Reshaping a minibinder for KLLA0E24663p

A phenylalanine, its aromatic ring projecting from a helix that runs alongside the target's strands, was the most distinctive residue of this site on the Kluyveromyces protein KLLA0E24663p. The binder was a helical miniprotein of 78 residues. All structures and binding outcomes here were computed, and none was measured at the bench.

Target sequence: MGNTKDLNQLRRKLPTVKTFSHDKIKTTIYVKSSSPYISVVKRTNRFLSNLHRRKSEYITLLGMGKAVFKTLSVAAHFNTMGDYKVDILTKTLDVLDEVFADDGKDEDGNEVSTEDRETELTKRTLSGVEVRISPV

Starting binder sequence: SDEEEHMEKILKPLLKAWKEIKERLKELEEEAEDDEDLAEDVAIVRQEAETMKNAINLFRSNLDKRKAAAAEEEEEED

The predicted pose of the binder on its target:
């Protein structure tokens, strides 16, 4: 899930501390602000089509920060169709940032390589919405 | 309460964005009076404004439902 990308310059953002169940992972769509609206709609349709095989389940759209509007816009689309129940909850997620905990210098004042730098986890909160969509 | 504060933090930027797009739409409609090539652009912006309005209304409706549910739960604890 997480990997050490260019995020190491910022220190990396780790996945949400909470662990989702396997079933929730298969029924949750994380809406990215960069994702095209129509792509999210198509993926939601696909998830809803598969949901039929698992009666009484809902699918989830999770939209944090900049993705909130797009997430609500998709929710409104399905709500307007009339075939779906749409519930919206506010959501707060803890985001763990791995940040440098040293000054980047050794005892002699030389720069320390990134691999040798000490890091620590810091916690911040991010607000957003969780949208639950199920057949009527 | 903390949940109400979070809801207001989400709703306020949406309302601001909606006002901005309505203002942009008004300006674009005025420009389109003299430029028929802008008709498609007007339609696109008008649809975006309508989508934003629908999203805001849906969020408010769900907020009201959650407030009502919370009030009922509080009564049951007593």
């Amino acid at each position: 899930m997480g990997n050490t990308k260019d995020l190491n310059q910022l220190r990396r953002k780790l996945p949400t501390v909470k662990t989702f169940s396997h079933d929730k992972i298969k029924t949750t769509i994380y809406v990215k602000s960069s994702s095209p609206y129509i792509s999210v709609v198509k993926r939601t349709n696909r998830f809803l089509s598969n949901l039929h095989r698992r009666k009484s389940e809902y699918i989830t759209l999770l939209g944090m920060g900049k993705a909130v509007f797009k997430t609500l816009s998709v929710a409104a689309h399905f709500n307007t169709m009339g075939d779906y129940k749409v519930d919206i909850l506010t959501k707060t997620l803890d985001v763990l940032d791995e940040v440098f905990a040293d000054d980047g210098k050794d005892e002699d004042g030389n720069e320390v390589s990134t691999e040798d730098r000490e890091t620590e986890l810091t916690k911040r909160t991010l607000s957003g919405v969780e949208v639950r969509i199920s057949p009527v | 309460s903390d949940e109400e504060e979070h809801m207001e933090k989400i709703l306020k930027p949406l309302l601001k964005a909606w006002k901005e797009i309505k203002e942009r739409l008004k300006e674009l409609e005025e420009e389109a009076e003299d430029d028929e090539d802008l008709a498609e652009d007007v339609a696109i912006v008008r649809q975006e404004a309508e989508t934003m309005k629908n999203a805001i209304n849906l969020f408010r409706s769900n907020l009201d439902k959650r407030k009502a549910a919370a009030a009922e739960e509080e009564e049951e604890e007593d």

Each trial applied one or more substitutions to the parent, meaning the best design up to that point, and was judged against it. Substitutions were carried forward only when the variant ranked higher.

Trial 1. I10S exchanged Ile10, in the binder's first helix, for a small polar serine. The starting design had no reliable placement on the target, so the partners of Ile10 were unknown. The variant ranked lower and was dropped. Its placement was also uncertain, and although a loss of hydrophobic surface may have mattered, no contacts could confirm that.

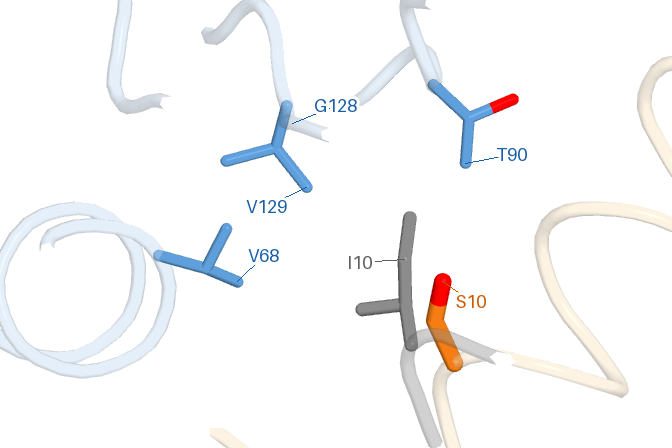
I10S, with the old side chain in gray, the new one in orange, and target residues Val68, Thr90, Gly128 and Val129 in blue. Dashes in these pictures mark polar contacts in a single prediction; the text counts only contacts that most of the models share.

Trial 2. I10W put a large aromatic ring at the same position, while N62L replaced a polar amide in the second helix with leucine. Neither original residue had contacts that could be trusted. The pair was predicted to be harmful, and the starting design remained the parent. The variant likewise lacked a dependable pose, which left the cause unexplained.

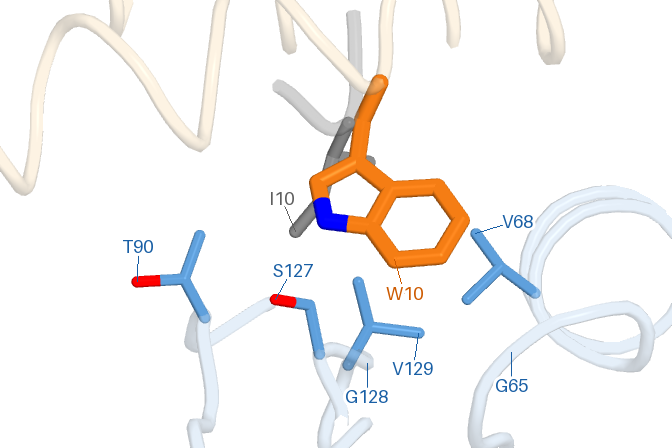
I10W near target residues Gly65, Val68, Thr90, Ser127, Gly128 and Val129.

Trial 3. T51M replaced Thr51 in the second helix, whose partners were also undefined, with a longer, flexible methionine. This substitution was predicted to boost binding and was kept. The binder now took up a credible position, with Met51 against the target's Tyr37. Methionine can mould itself to an aromatic ring and suits a helix better than threonine does, so both packing and helix stability may have contributed.

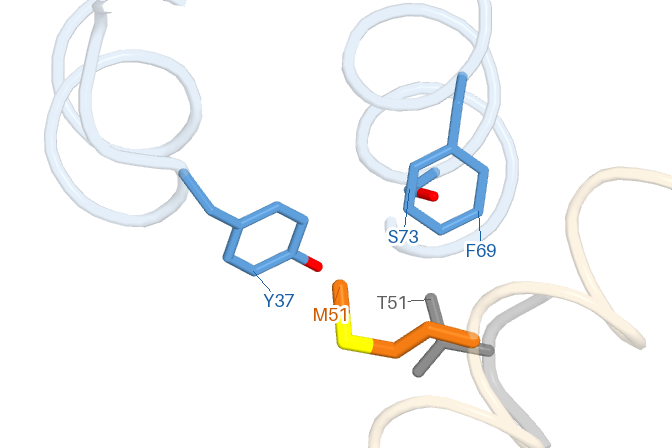
T51M with target residues Tyr37, Phe69 and Ser73.

Trial 4. M52R introduced a positive charge at the next position, where Met52 rested on the target's Phe69. The variant ranked higher and became the parent. Arg52 still lay against Phe69, as suits a side chain with a long hydrocarbon stem and a flat, charged tip. Elsewhere, the binder's Leu14 gained contact with target Val68, while its His6 stopped packing against target Thr92. The benefit may therefore have come from a small shift in how the binder sat.

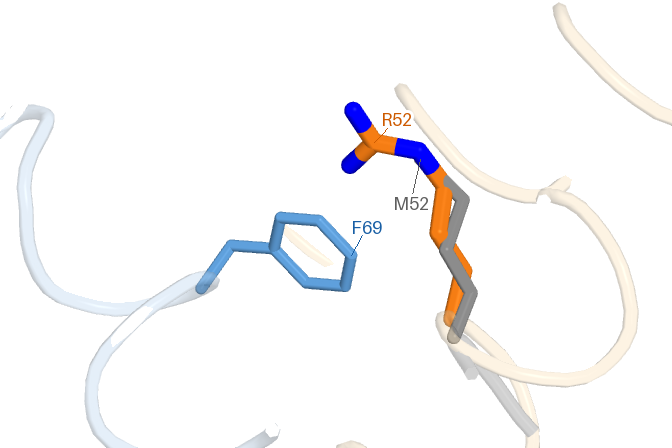
M52R beside the target's Phe69.

Trial 5. D37E lengthened an acidic side chain, and N54D turned an amide into an acid. Both positions were in the second helix, and neither made lasting contact with the target. Together they were predicted to be harmless but no real help, so the parent stood. Glu37 stayed out of the interface and Asp54 only grazed the target's Ala76, probably too lightly to matter.

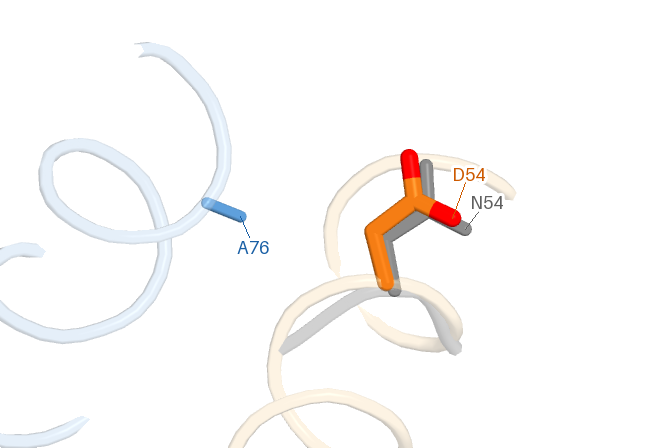
N54D beside the target's Ala76.

Trial 6. L14I altered the branching of Leu14, which nestled against the target's Val68 and Phe69, and R66H replaced Arg66, which lay along target Leu89. The combination was predicted to diminish binding and was discarded. Ile14 merely brushed Val68, Phe69 and Leu72, whereas His66 formed a hydrogen bond to the backbone of target Ile88. Moving the branch closer to the binder's main chain plausibly loosened the fit at position 14, but the paired histidine could also have been responsible.

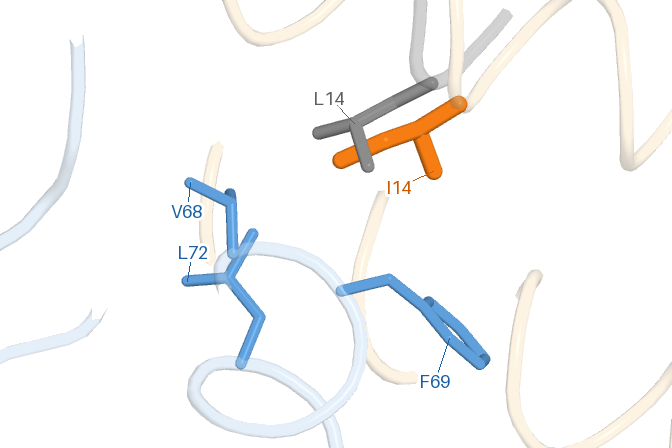
L14I with target residues Val68, Phe69 and Leu72.

Trial 7. D35S removed a negative charge from a binder loop, where Asp35 had no consistent partner on the target. The ranking was essentially unchanged, and the substitution was not retained. Ser35 found no partner either, which suggested that this position lay too far from the interface to influence it.

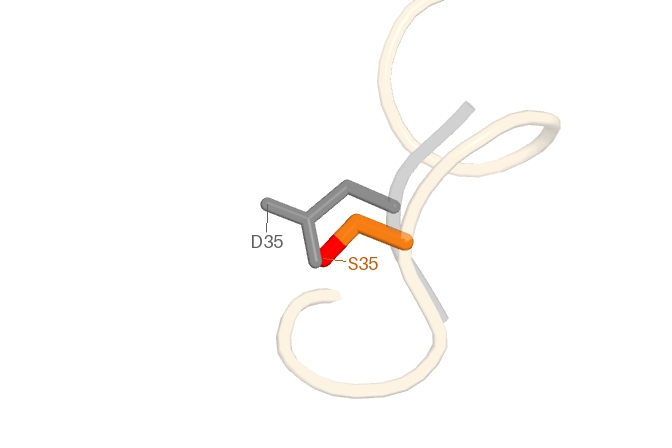
D35S, with no target residue near enough to be drawn.

Trial 8. L58I and N62D changed neighbouring turns of the second helix. Leu58 sat among the target's Ala75, Ala76, Asn79 and Ile88. Asn62 hydrogen-bonded to the backbone of target Val86 and Ile88 and leaned on Asp87 and Ile88. This variant ranked lower, leaving the parent in place. Ile58 kept the leucine's partners and also reached target Leu72 and Val86. Asp62 still touched Ile88, but it lost the backbone bonds and brought its negative charge close to Asp87. Repulsion was a likely cost, although an effect of the isoleucine could not be excluded.

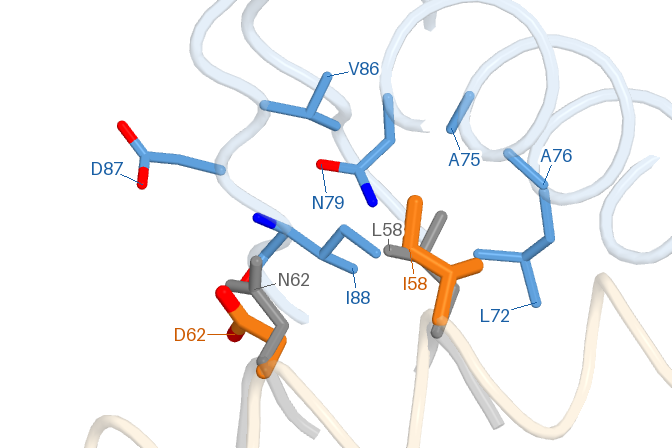
L58I and N62D with target residues Leu72, Ala75, Ala76, Asn79, Val86, Asp87 and Ile88.

Trial 9. L14Y placed a tyrosine where Leu14 met the target's Val68 and Phe69. Predicted binding was sharply diminished, and the variant was rejected. The binder could no longer be positioned with any certainty. A rigid ring with a polar hydroxyl was probably too much for a hydrophobic space that accommodated leucine.

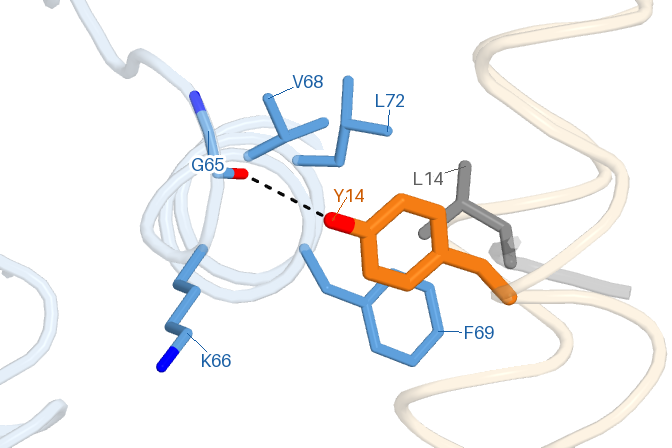
L14Y with target residues Gly65, Lys66, Val68, Phe69 and Leu72.

Trial 10. N62E put a longer acid in place of Asn62, which lay against the target strand from Val86 to Ile88 and bonded to its backbone. The substitution was predicted to be harmless, though without a gain it was not adopted. Glu62 only skimmed Ile88, and the binder's Phe59 lost contact with target Thr90. However, the binder's Glu3 now packed against and hydrogen-bonded to Thr90, and its His6 bonded to target Ser127. These gains may have offset the losses, so neither the asparagine nor a neutral side chain appeared indispensable here.

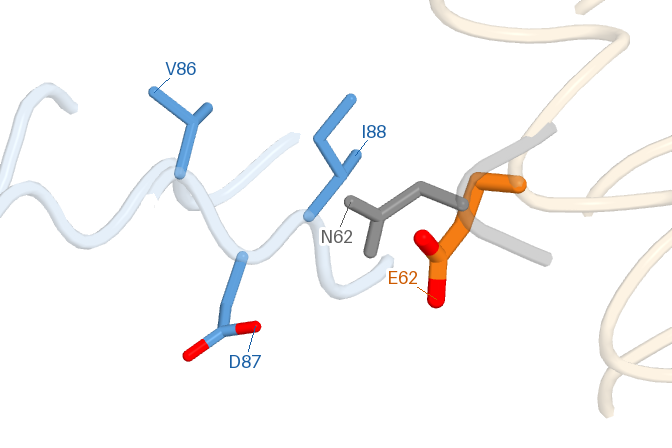
N62E with target residues Val86, Asp87 and Ile88.

Trial 11. I10Y and A55Q enlarged a side chain on each helix. Ile10 lay against the target's Thr90, Gly128 and Val129, and Ala55 against its Phe69 and Leu72. The design ranked far lower and was set aside. No trustworthy pose remained. Either larger residue could have wedged the surfaces apart, with glutamine also bringing a polar amide to a hydrophobic patch, but their effects could not be separated.

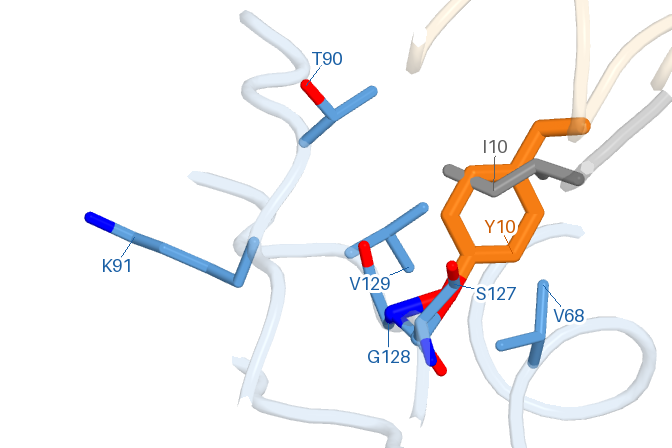
I10Y with target residues Val68, Thr90, Lys91, Ser127, Gly128 and Val129.

Trial 12. H6R replaced His6, which hydrogen-bonded to the target's Thr92, and R66K replaced Arg66, which rested on target Leu89. The pair was predicted to be helpful, and both substitutions entered the parent. Arg6 hydrogen-bonded to target Thr90, while Lys66 formed a salt bridge with target Asp87 and a hydrogen bond to the backbone of Ile88. Histidine had reached that backbone in trial 6 without a net benefit, making the charge pairing an appealing explanation. Still, neither substitution was tested alone.

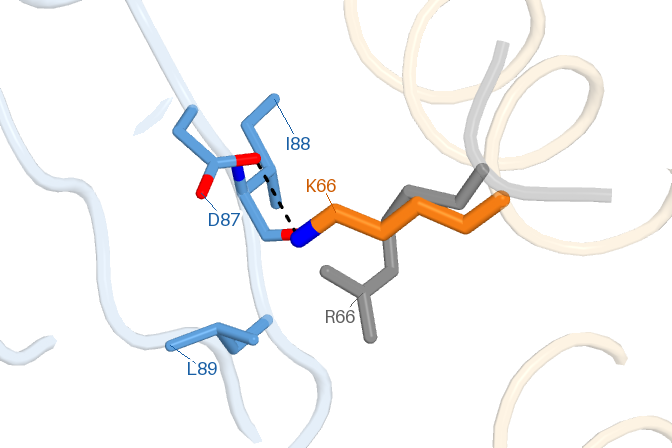
R66K with target residues Asp87, Ile88 and Leu89.

Trial 13. R52M restored methionine where Arg52 met the target's Phe69, and L58P put proline where Leu58 contacted target Ala75, Ala76, Asn79 and Ile88. These changes were predicted to be very harmful and were not kept. The binder lost its defined placement. Methionine at position 52 had supported a pose earlier, so suspicion fell mainly on proline, which lacks the backbone hydrogen needed within a helix and could hardly fill the leucine's space.

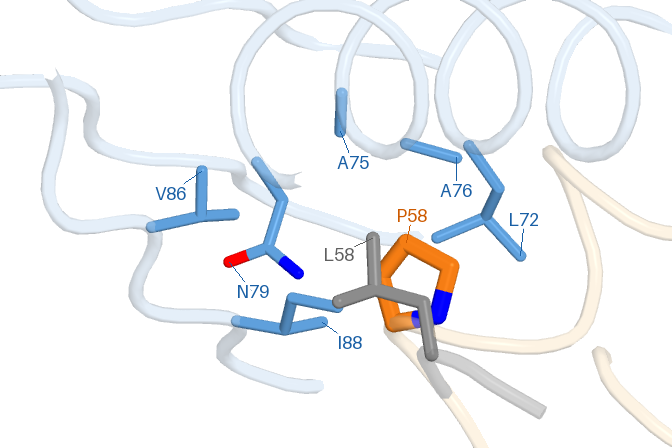
L58P, with the variant laid onto the earlier design's pose, among target residues Leu72, Ala75, Ala76, Asn79, Val86 and Ile88.

Trial 14. D78N neutralized the side chain of the binder's last residue, which had no stable contact with the target. The variant ranked about level with the parent and did not replace it. Asn78 also stayed clear of the target, as might be expected at a loose chain end.

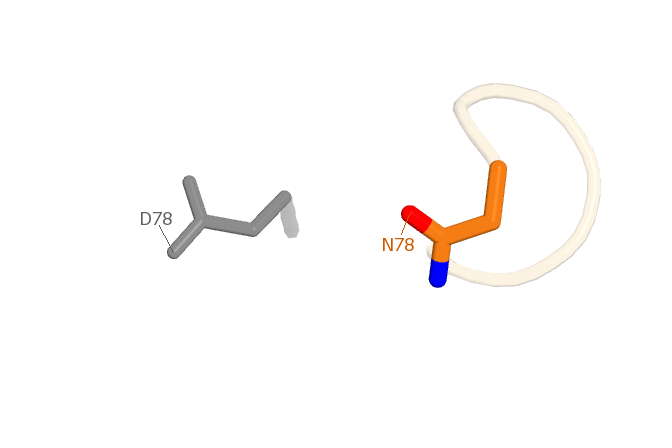
D78N, with the old binder laid onto the new pose and no target residue close enough to show.

Trial 15. K53Q swapped Lys53, a second-helix residue that did not engage the target, for an uncharged glutamine. The predicted effect was neutral, and the parent was retained. Gln53 formed no persistent contact either. Both side chains are polar and comfortable in helices, which probably made them interchangeable here.

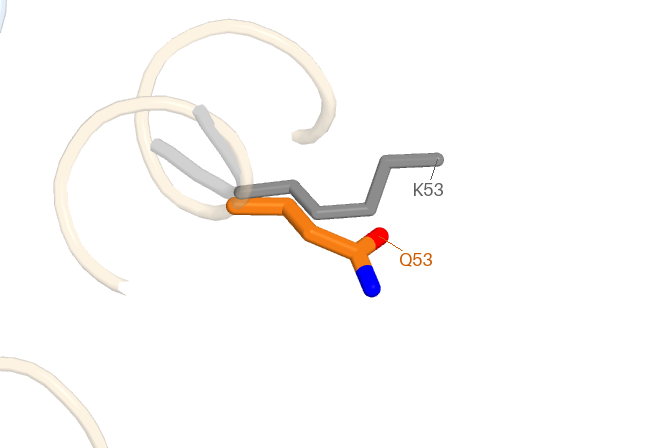
K53Q, with no target residue within drawing distance.

Trial 16. R24D reversed a charge in the first helix, and S61Q lengthened a polar side chain in the second. Neither Arg24 nor Ser61 had a regular partner on the target. The pair ranked lower and was abandoned. The new residues had no such partners either, so contacts did not explain the result. Aspartate may have weakened the helix or upset the binder's internal charge balance.

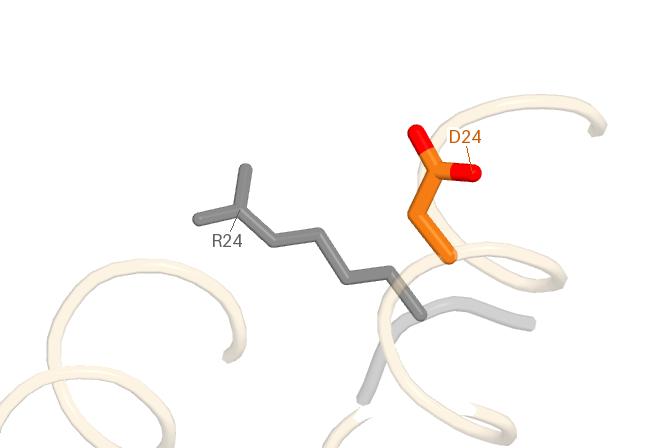
R24D, with no target residue close enough to appear.

Trial 17. I56V trimmed a carbon from Ile56, a second-helix residue without sustained target contact. The substitution was predicted to diminish binding greatly, and the parent was kept. Val56 did not engage the target either, but the binder's Leu14 lost its hold on target Val68, and its Phe59 came away from target Val129. Ile56 may have braced the helices from within, holding those interface residues in position.

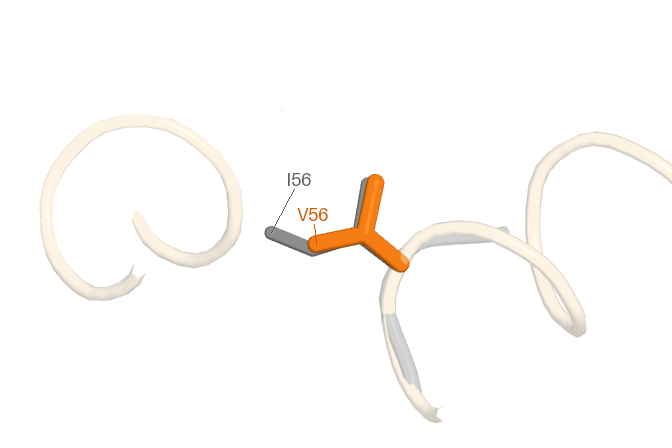
I56V, with no target residue near enough to be shown.

The best design overall came from trial 12. It carried H6R, T51M, M52R and R66K, ranked far higher than the start, and had a confidently predicted interface.

Final binder sequence: SDEEERMEKILKPLLKAWKEIKERLKELEEEAEDDEDLAEDVAIVRQEAEMRKNAINLFRSNLDKKKAAAAEEEEEED

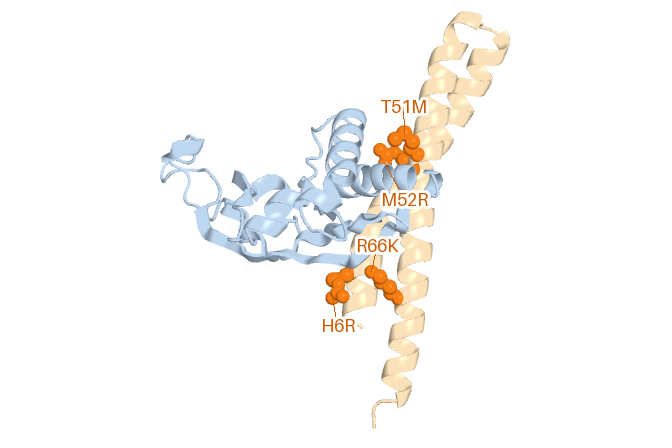
The whole final complex, with the target in pale blue, the binder in pale orange, and the side chains changed by H6R, T51M, M52R and R66K as orange spheres.

For this target, the predictions favored a closely fitted hydrophobic face with polar contacts along the strands. On the target's helices, the binder's Met51 met Tyr37, Arg52 met Phe69, Leu14 covered Val68 and Phe69, and Ala55 tucked against Phe69 and Leu72. The binder's Leu58 and Phe59 spanned helix and strand, sharing target Ile88, while its Ile10 lay on target Thr90 and Val129. Single substitutions gave the clearest support for methionine at position 51, arginine at 52, leucine rather than tyrosine at 14, and isoleucine rather than serine at 10.

Along the strands, the favored arrangement joined the binder's Arg6 to target Thr90 and its Lys66 to target Asp87, although these basic residues were supported only as a pair. The binder's Asn62 supplied an amide to the target backbone, but glutamate was tolerated there as other contacts shifted. Changes at binder positions 35, 37, 53, 54 and 78 made little difference.

The predictions argued against an aromatic ring at binder position 14. Less certainly, because the substitutions came in pairs, they also disfavored added bulk at 10 or 55, proline at 58, a short acid at 62 beside target Asp87, and R24D together with S61Q. They strongly favored keeping isoleucine over valine at 56, a position that seemed to support the binding face without itself holding on to the target.